The binder, a nanobody, covers a patch of the archaeal chemotaxis protein CheY where helices, loops and the end of a strand meet, mixing nonpolar side chains with charged ones. All structures and binding changes described here are computed, and none has been measured.

Target sequence: MAKILVVDDSFEDLSAIKQALVKEKHVVTTATNGAQALDVVKATTFDLILLDIKMPTLSGYDLFRLLKEKLNGRTKIVFISIVPKGEVDGSGISGFIQKPFSQKSLADGVKKALGNK

Starting nanobody: QVQLVESGGGLVQAGGSLRLSCAASESLSSLYAMGWFRQAPGPEREFVATIRTSDGYTYYRNSVKGRFTISRDNAKNTVYLQMNNMKPEDTAVYYCAAAGKYDGYYGYGYHYWGQGTQVTVSS

Computed backbone of the complex, before any changes:
């Protein structure tokens, strides 16, 4: 069981991600934009943040940089994206999950990220 | 079981244009995304462009951005790739691909593939 924040501006994608993570018995908080995500991390600590890198107002890369400045090294950050892994700058992330995902691919990606030291 | 049929490939001189089409056997709205990939001589297919079906969001490989445009016609269940200012390095077999929606999907990513269409850019 882990406390997970999911940041994604797509209602369909947020719903799918949350449903899959709750099925894996994680506690899930969602945010639909960068400002909301930054507010949430001020109030609550998370084990993992799943971050969509393609958002309209604040890119996932910009949000990643801001989160790294605010968070200690314990919180893992994983990109989740419609874009294939080879097209994503993954410097400093703990993992990558391609959208759309299966229950297995999401669960495996989360487990791997939480198991990294 | 989504069937995808590409057309529009062929030979073009450098600087020229081609338009690829990909007809899907079912409604685009029943899919999560459609995209184009290509394979030059070598081991791997590379991503070219994708369009998310719910809102029309598009993303391009950097080397084609500004030259290629992905678009769709929902009434015809068809996705297009307009390729302008083509270069010899664009020579490849181009594949149409589709990703299913979360609620009926096995695996992840782009699950359905066409047979491919050859595009050759002469210098």
């Amino acid at each position: 069981m882990a406390k997970i924040l999911v940041v994604d501006d797509s209602f369909e994608d947020l719903s799918a991600i949350k449903q899959a993570l709750v099925k894996e018995k994680h506690v899930v908080t969602t945010a639909t934009n960068g400002a909301q995500a930054l507010d949430v991390v001020k109030a609550t600590t998370f084990d993992l943040i799943l971050l969509d890198i393609k958002m309209p107002t604040l890119s996932g890369y910009d949000l990643f940089r801001l989160l790294k400045e605010k968070l200690n090294g314990r919180t893992k950050i994983v990109f989740i994206s419609i874009v294939p892994k080879g097209e994503v700058d993954g410097s400093g992330i703990s993992g990558f999950i391609q959208k759309p995902f299966s229950q297995k691919s999401l669960a495996d990606g989360v487990k791997k990220a939480l198991g990294n030291k | 079981q989504v069937q995808l049929v590409e057309s529009g490939g062929g030979l073009v001189q450098a600087g020229g244009s081609l338009r690829l089409s990909c007809a899907a056997s079912e409604s685009l709205s029943s899919l999560y995304a459609m995209g184009w990939f290509r394979q030059a001589p070598g081991p791997e297919r590379e991503f070219v462009a994708t369009i998310r079906t719910s809102d029309g969001y598009t993303y391009y490989r950097n080397s084609v951005k500004g030259r290629f445009t992905i678009s769709r016609d929902n009434a015809k269940n068809t996705v297009y790739l307009q390729m302008n200012n083509m270069k010899p390095e664009d020579t490849a077999v181009y594949y149409c691909a589709a990703a299913g929606k979360y609620d009926g999907y096995y695996g992840y990513g782009y699950h359905y593939w066409g047979q491919g269409t050859q595009v050759t850019v002469s210098s």

Residues are numbered sequentially along each chain, without an antibody numbering scheme. Every swap is made in the nanobody and judged against the baseline, the best design up to that point.

The first design puts aspartate in place of Tyr110, a CDR3 residue that grazes the target's Ile82 and Gln98. It comes out far behind in the prediction, with no reliable binding pose. A charge may be poorly tolerated so near the nonpolar Ile82.

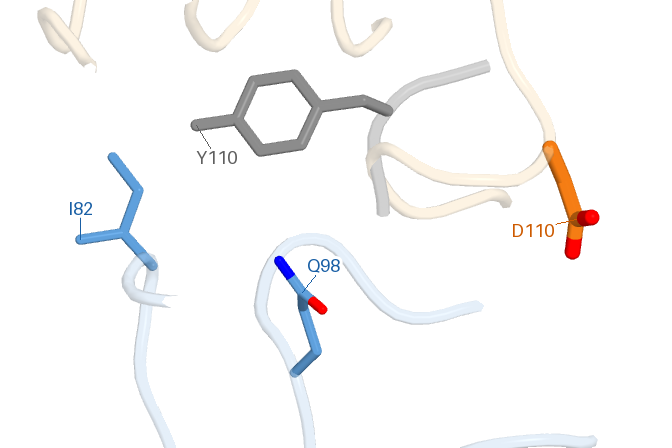
Aspartate at 110, overlaid on the earlier pose near the target's Ile82 and Gln98, with the old side chain gray, the new one orange and target residues blue. These views use one predicted model apiece and draw its polar contacts as dashes; the text goes by what most predictions agree on, which may be fewer bonds.

The next pairs methionine in place of Arg52 with aspartate in place of Gly109. Arg52, in CDR2, forms a salt bridge with the target's Asp13, rests on Ile82 and lies near the like-charged Lys99. Gly109, in CDR3, hydrogen-bonds to the target's Pro100, backbone to backbone. The prediction puts this design far behind, and its pose is uncertain. Either swap could be responsible.

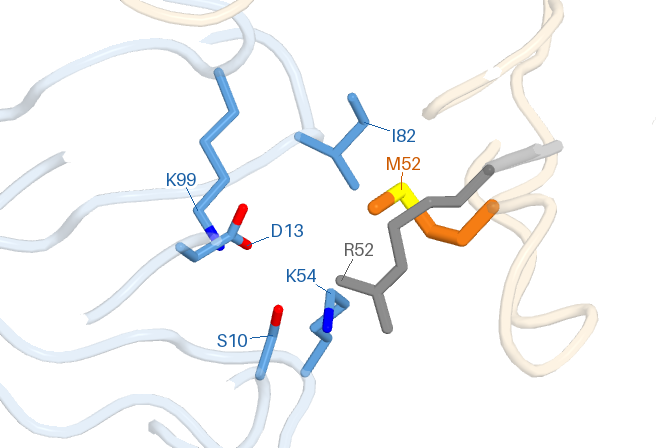
Methionine in place of Arg52, with the target's Asp13, Ile82 and Lys99.

Methionine in place of Tyr110 revisits the light contact with the target's Ile82 and Gln98. This design comes out ahead in the prediction and becomes the baseline. Met110 makes no lasting target contact, but the binder's Phe47 gains the target's Val83, Tyr59 gains Ile82, and Tyr57 trades Lys54 for Pro56. A flexible, uncharged side chain may let the binder settle better where aspartate does not.

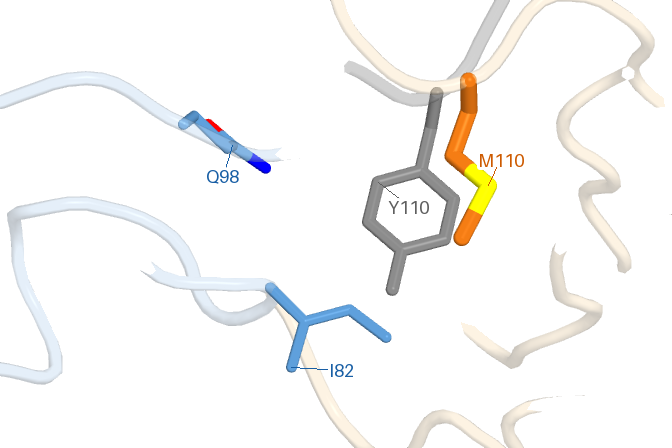
Methionine in place of Tyr110, with the target's Ile82 and Gln98.

Serine in place of Tyr108 removes a CDR3 ring that lies against the target's Gln98 and Ser105. The prediction puts it ahead, and Ser108 is carried forward with Met110. The serine only brushes the target's Gln98, Pro100, Phe101 and Ser105, so a small polar group may suit this spot better than a bulky ring.

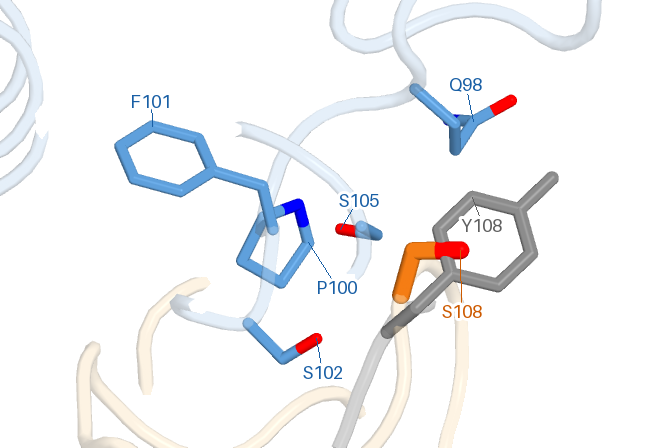
Serine in place of Tyr108, with the target's Gln98, Pro100, Phe101 and Ser105.

Another design has valine in place of Tyr32, a CDR1 residue that hydrogen-bonds to the target's Asp13 and also presses against Ile82, Lys99 and Pro100. It falls far behind in the prediction, and no convincing pose emerges. Valine lacks both the hydroxyl and the reach that probably tie these target residues together.

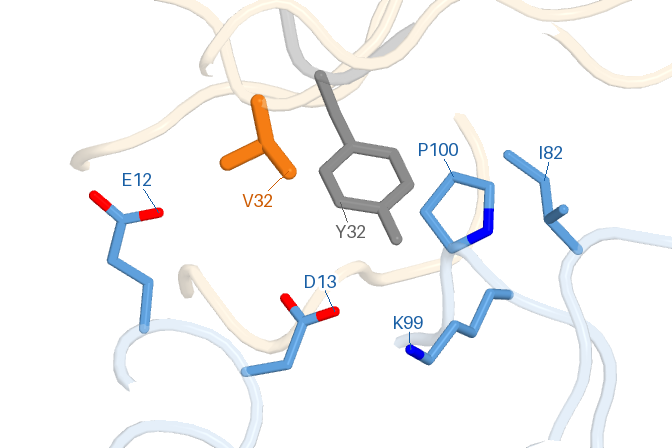
Valine in place of Tyr32, with the target's Asp13, Ile82, Lys99 and Pro100.

Threonine in place of Gly109 adds a branched side chain where the backbone bonds to the target's Pro100. The predicted result is far behind the baseline, without a dependable pose. The close approach of the two backbones may leave little room for a side chain.

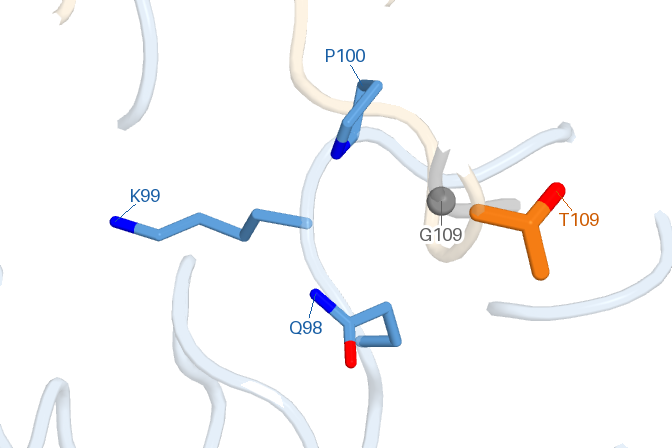
Threonine at 109, overlaid on the earlier pose beside the target's Gln98, Lys99 and Pro100.

Valine in place of Tyr59 comes with tyrosine in place of Gly109. Tyr59, in CDR2, touches the target's Lys54, Ile82 and Val83, while Gly109 holds the bond to Pro100. The pair comes out behind in the prediction. The pose shifts, and Val59 keeps only Val83. Tyr109 loses the Pro100 bond but hydrogen-bonds to the backbone of Ile82 and meets Pro84, Gln98 and Pro100. These contacts may offer partial compensation, though the two swaps cannot be separated.

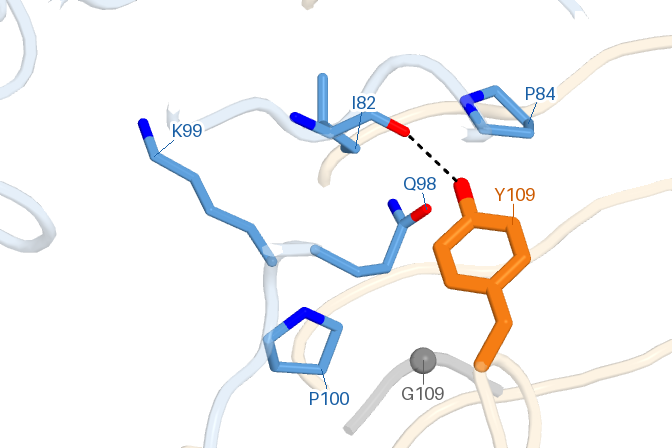
Tyrosine in place of Gly109, with the target's Ile82, Pro84, Gln98 and Pro100.

The next design has glutamate in place of Asp103, which has no stable target contact, and alanine in place of Ser108, which brushes the target's Gln98, Pro100, Phe101 and Ser105. The prediction leaves it behind. Glu103 also makes no stable contact, and Ala108 retains the light contacts except for Gln98. Losing the serine hydroxyl may matter, but so may the longer acid.

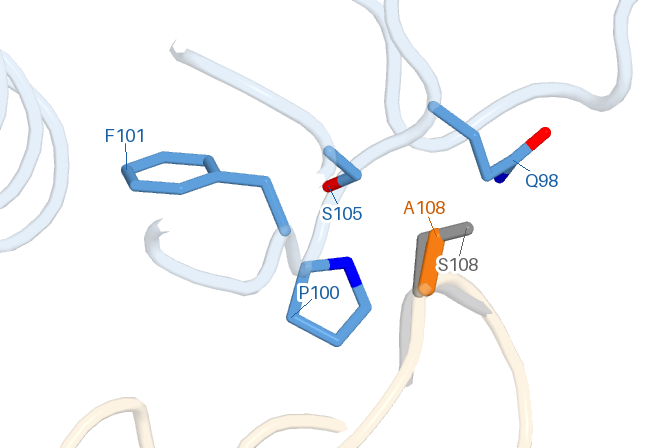
Alanine in place of Ser108, with the target's Gln98, Pro100, Phe101 and Ser105.

Threonine in place of Tyr57, a CDR2 residue resting on the target's Pro56, is combined with aspartate in place of Gly109, the backbone partner of Pro100. This design lands far behind in the prediction and has no trustworthy pose. The earlier result with threonine at 109 makes that position a suspect, without clearing the swap at 57.

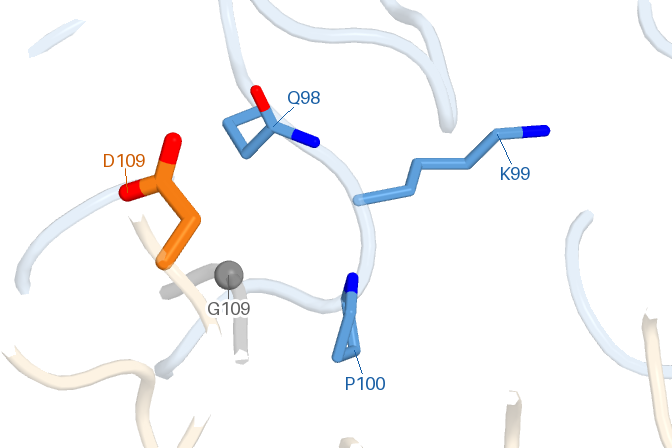
Aspartate at 109, overlaid on the earlier pose near the target's Gln98, Lys99 and Pro100.

Methionine in place of His111 alters a CDR3 residue that just reaches the target's Pro100. It comes out far behind in the prediction. Met111 has no lasting target contact, and the gains that came with Met110, at the target's Val83, Pro56 and Ile82, are reversed. The histidine may act indirectly, by shaping the loop.

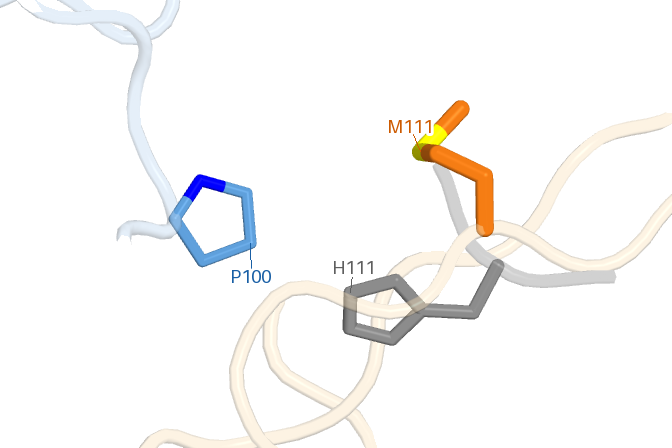
Methionine in place of His111, with the target's Pro100.

Asparagine in place of Tyr32 and serine in place of Gly109 together change two hydrogen-bonding residues, the partners of the target's Asp13 and Pro100. The prediction places the design far behind and cannot settle on a pose. Asparagine is probably too short to stand in for tyrosine, although either swap might be enough.

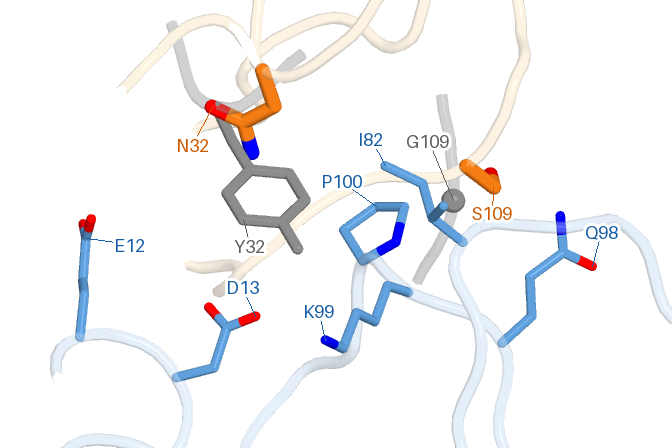
Asparagine at 32 and serine at 109, with the target's Asp13, Ile82, Lys99 and Pro100.

Isoleucine in place of Gly109 brings a nonpolar side chain to the backbone contact with the target's Pro100. This too is far behind in the prediction. Ile109 lies against the target's Pro100 and Phe101, but the hydrogen bond disappears and the pose shifts, costing contacts with Val83 and Pro56 while adding others at Ile82. The extra bulk appears to displace the backbone.

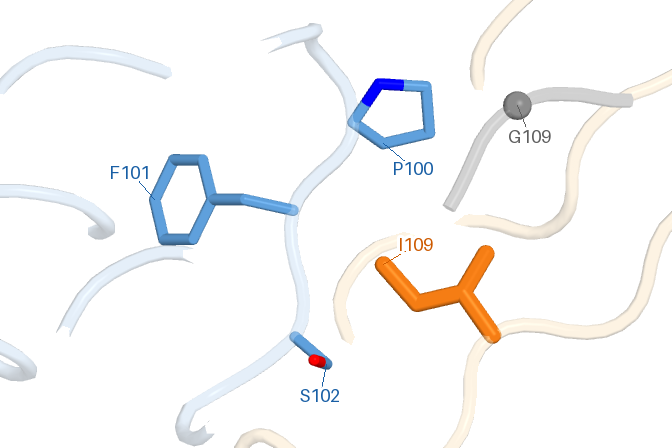
Isoleucine in place of Gly109, with the old binder overlaid on the new pose beside the target's Pro100, Phe101 and Ser102.

The following design has isoleucine in place of Tyr57, which rests on the target's Pro56, and arginine in place of Tyr106, a CDR3 residue grazing the target's Ser102. It comes out ahead in the prediction, and both swaps join the baseline. Ile57 keeps the Pro56 contact, Arg106 skims Phe101 and Ser102, and the binder's Gly104 gains a backbone-to-backbone hydrogen bond with the target's Gln103. That bond may explain the gain, but neither swap can be credited alone.

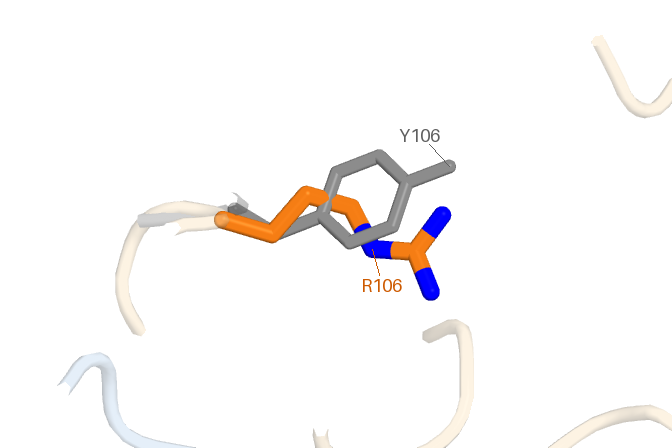
Arginine in place of Tyr106, with no target residue close enough to be drawn.

Lysine in place of Arg106 keeps a positive charge at the faint contact with the target's Phe101 and Ser102. The design comes out about level in the prediction, and the baseline retains arginine. Lysine makes the same light contacts, suggesting that either long, basic side chain serves.

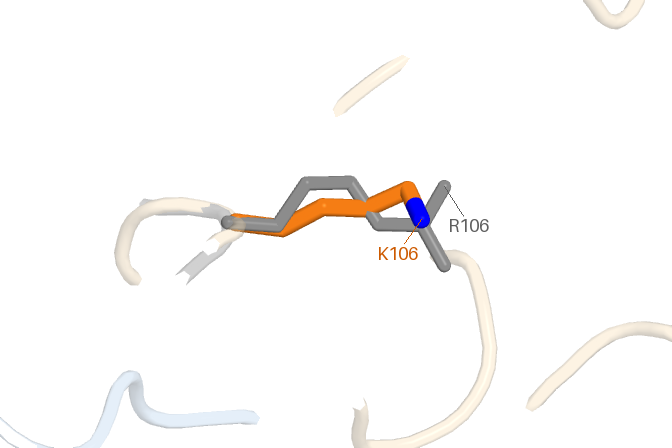
Lysine in place of Arg106, with no target residue near enough to be drawn.

Arginine in place of Tyr32 is paired with valine in place of Ala33. The tyrosine spans the target's Asp13, Ile82, Lys99 and Pro100, while the alanine only grazes Ile82. In the prediction the pair drops far behind, with no reliable pose. Arginine could pair with Asp13 but might be repelled by Lys99, and valine may add crowding.

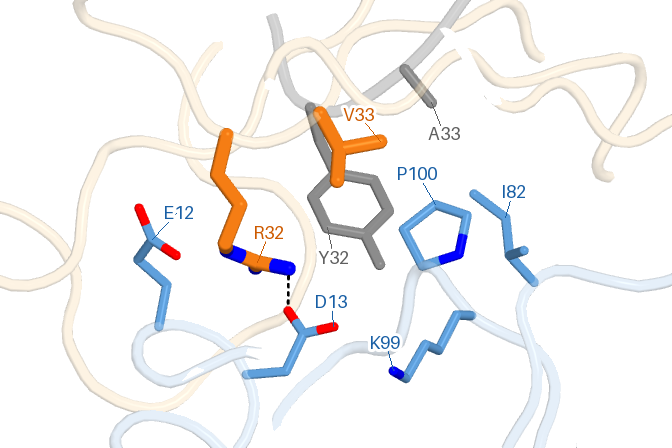
Arginine at 32 and valine at 33, with the target's Asp13, Ile82, Lys99 and Pro100.

Tryptophan in place of Arg52 removes the charge that pairs with the target's Asp13 and sits near Lys99. The design comes out far behind in the prediction, its pose unresolved. The salt bridge probably outweighs any repulsion from Lys99, though the ring's bulk may also hurt.

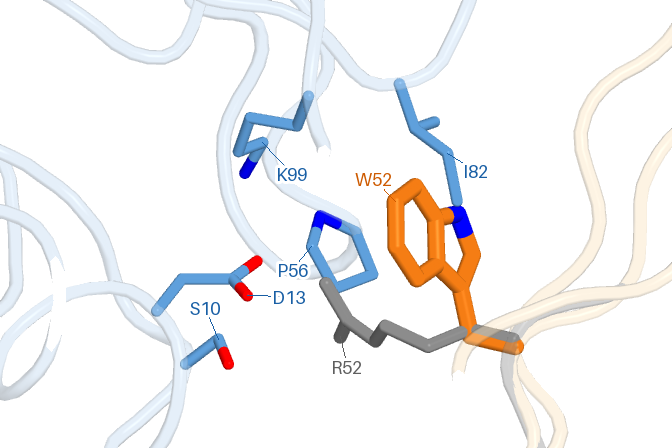
Tryptophan at 52, overlaid on the earlier pose near the target's Asp13, Ile82 and Lys99.

Serine in place of Arg52, the partner of the target's Asp13, accompanies leucine in place of Ile57, which touches Pro56. The prediction again puts the design far behind, with no credible pose. Leucine is the milder change, so the missing charge is the likelier cause, though it is not isolated here.

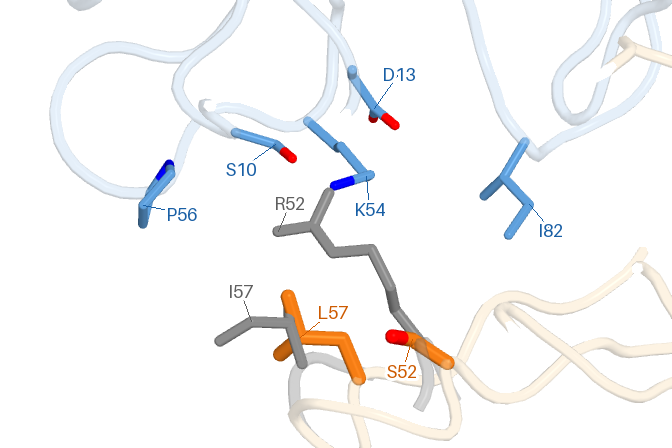
Serine at 52 and leucine at 57, with the target's Asp13, Pro56 and Ile82.

Phenylalanine in place of Ser108 replaces a residue that, in the current baseline, hydrogen-bonds to the target's Ser105. It comes out behind in the prediction. The ring leans on Ser105 but cannot make that bond. Together with the tyrosine and alanine results, this suggests a preference for a small side chain with a hydroxyl.

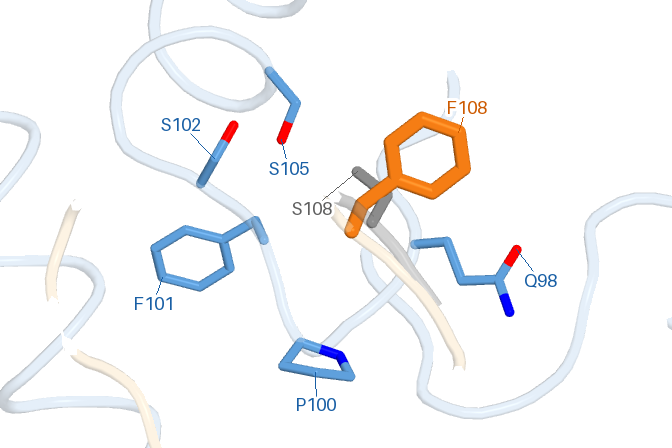
Phenylalanine in place of Ser108, with the target's Gln98, Pro100, Phe101 and Ser105.

Isoleucine in place of His111 changes the glancing contact with the target's Pro100. The predicted outcome is far behind the baseline. Ile111 makes no steady target contact, and the bond between the binder's Gly104 and the target's Gln103 is lost. As with methionine, the histidine's own slight contact does not explain so large an effect.

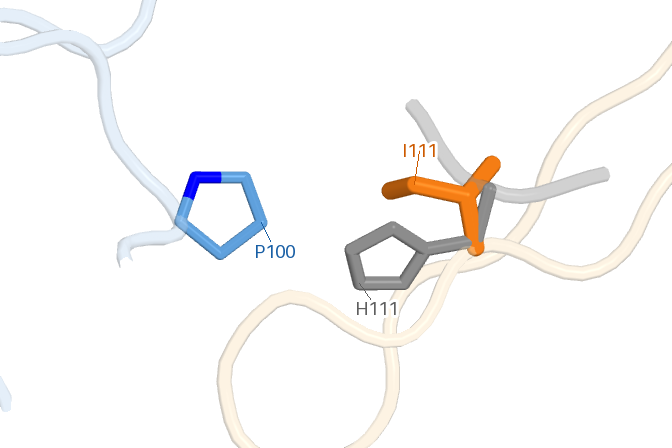
Isoleucine in place of His111, with the target's Pro100.

The best design overall carries Ile57, Arg106, Ser108 and Met110. It comes out far ahead of the start in the prediction, with a confidently modelled interface.

Its sequence is: QVQLVESGGGLVQAGGSLRLSCAASESLSSLYAMGWFRQAPGPEREFVATIRTSDGITYYRNSVKGRFTISRDNAKNTVYLQMNNMKPEDTAVYYCAAAGKYDGYRGSGMHYWGQGTQVTVSS

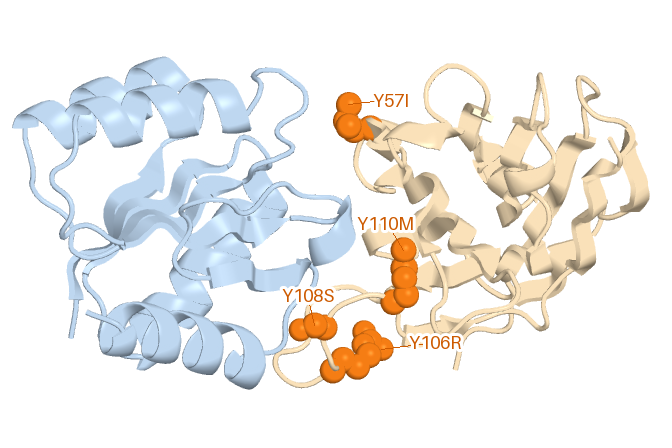
The whole final complex, with the target pale blue, the binder pale orange and the side chains that differ from the start as orange spheres.

The predictions favor a binder that meets the target's Asp13 with a salt bridge from Arg52 and hydrogen bonds from Tyr32 and Tyr102. They also favor close backbone contact, from Gly109 to the target's Pro100 and from Gly104 to Gln103, with a small hydroxyl at binder position 108 facing Ser105. The binder's Phe47, Thr50, Ile57 and Tyr59 cover the nonpolar stretch formed by the target's Pro56, Ile82, Val83 and Pro84, and Arg61 pairs with Glu87. Of these contact residues, Phe47, Thr50, Arg61, Tyr102 and Gly104 are never swapped, so their importance is inferred from the modelled structure.

At the binder's edge, the predictions favor methionine at 110 and histidine at 111, and accept arginine or lysine at 106. They argue against replacing Tyr32, Arg52 or Gly109, and against a ring at 108, aspartate at 110 or an aliphatic side chain at 111.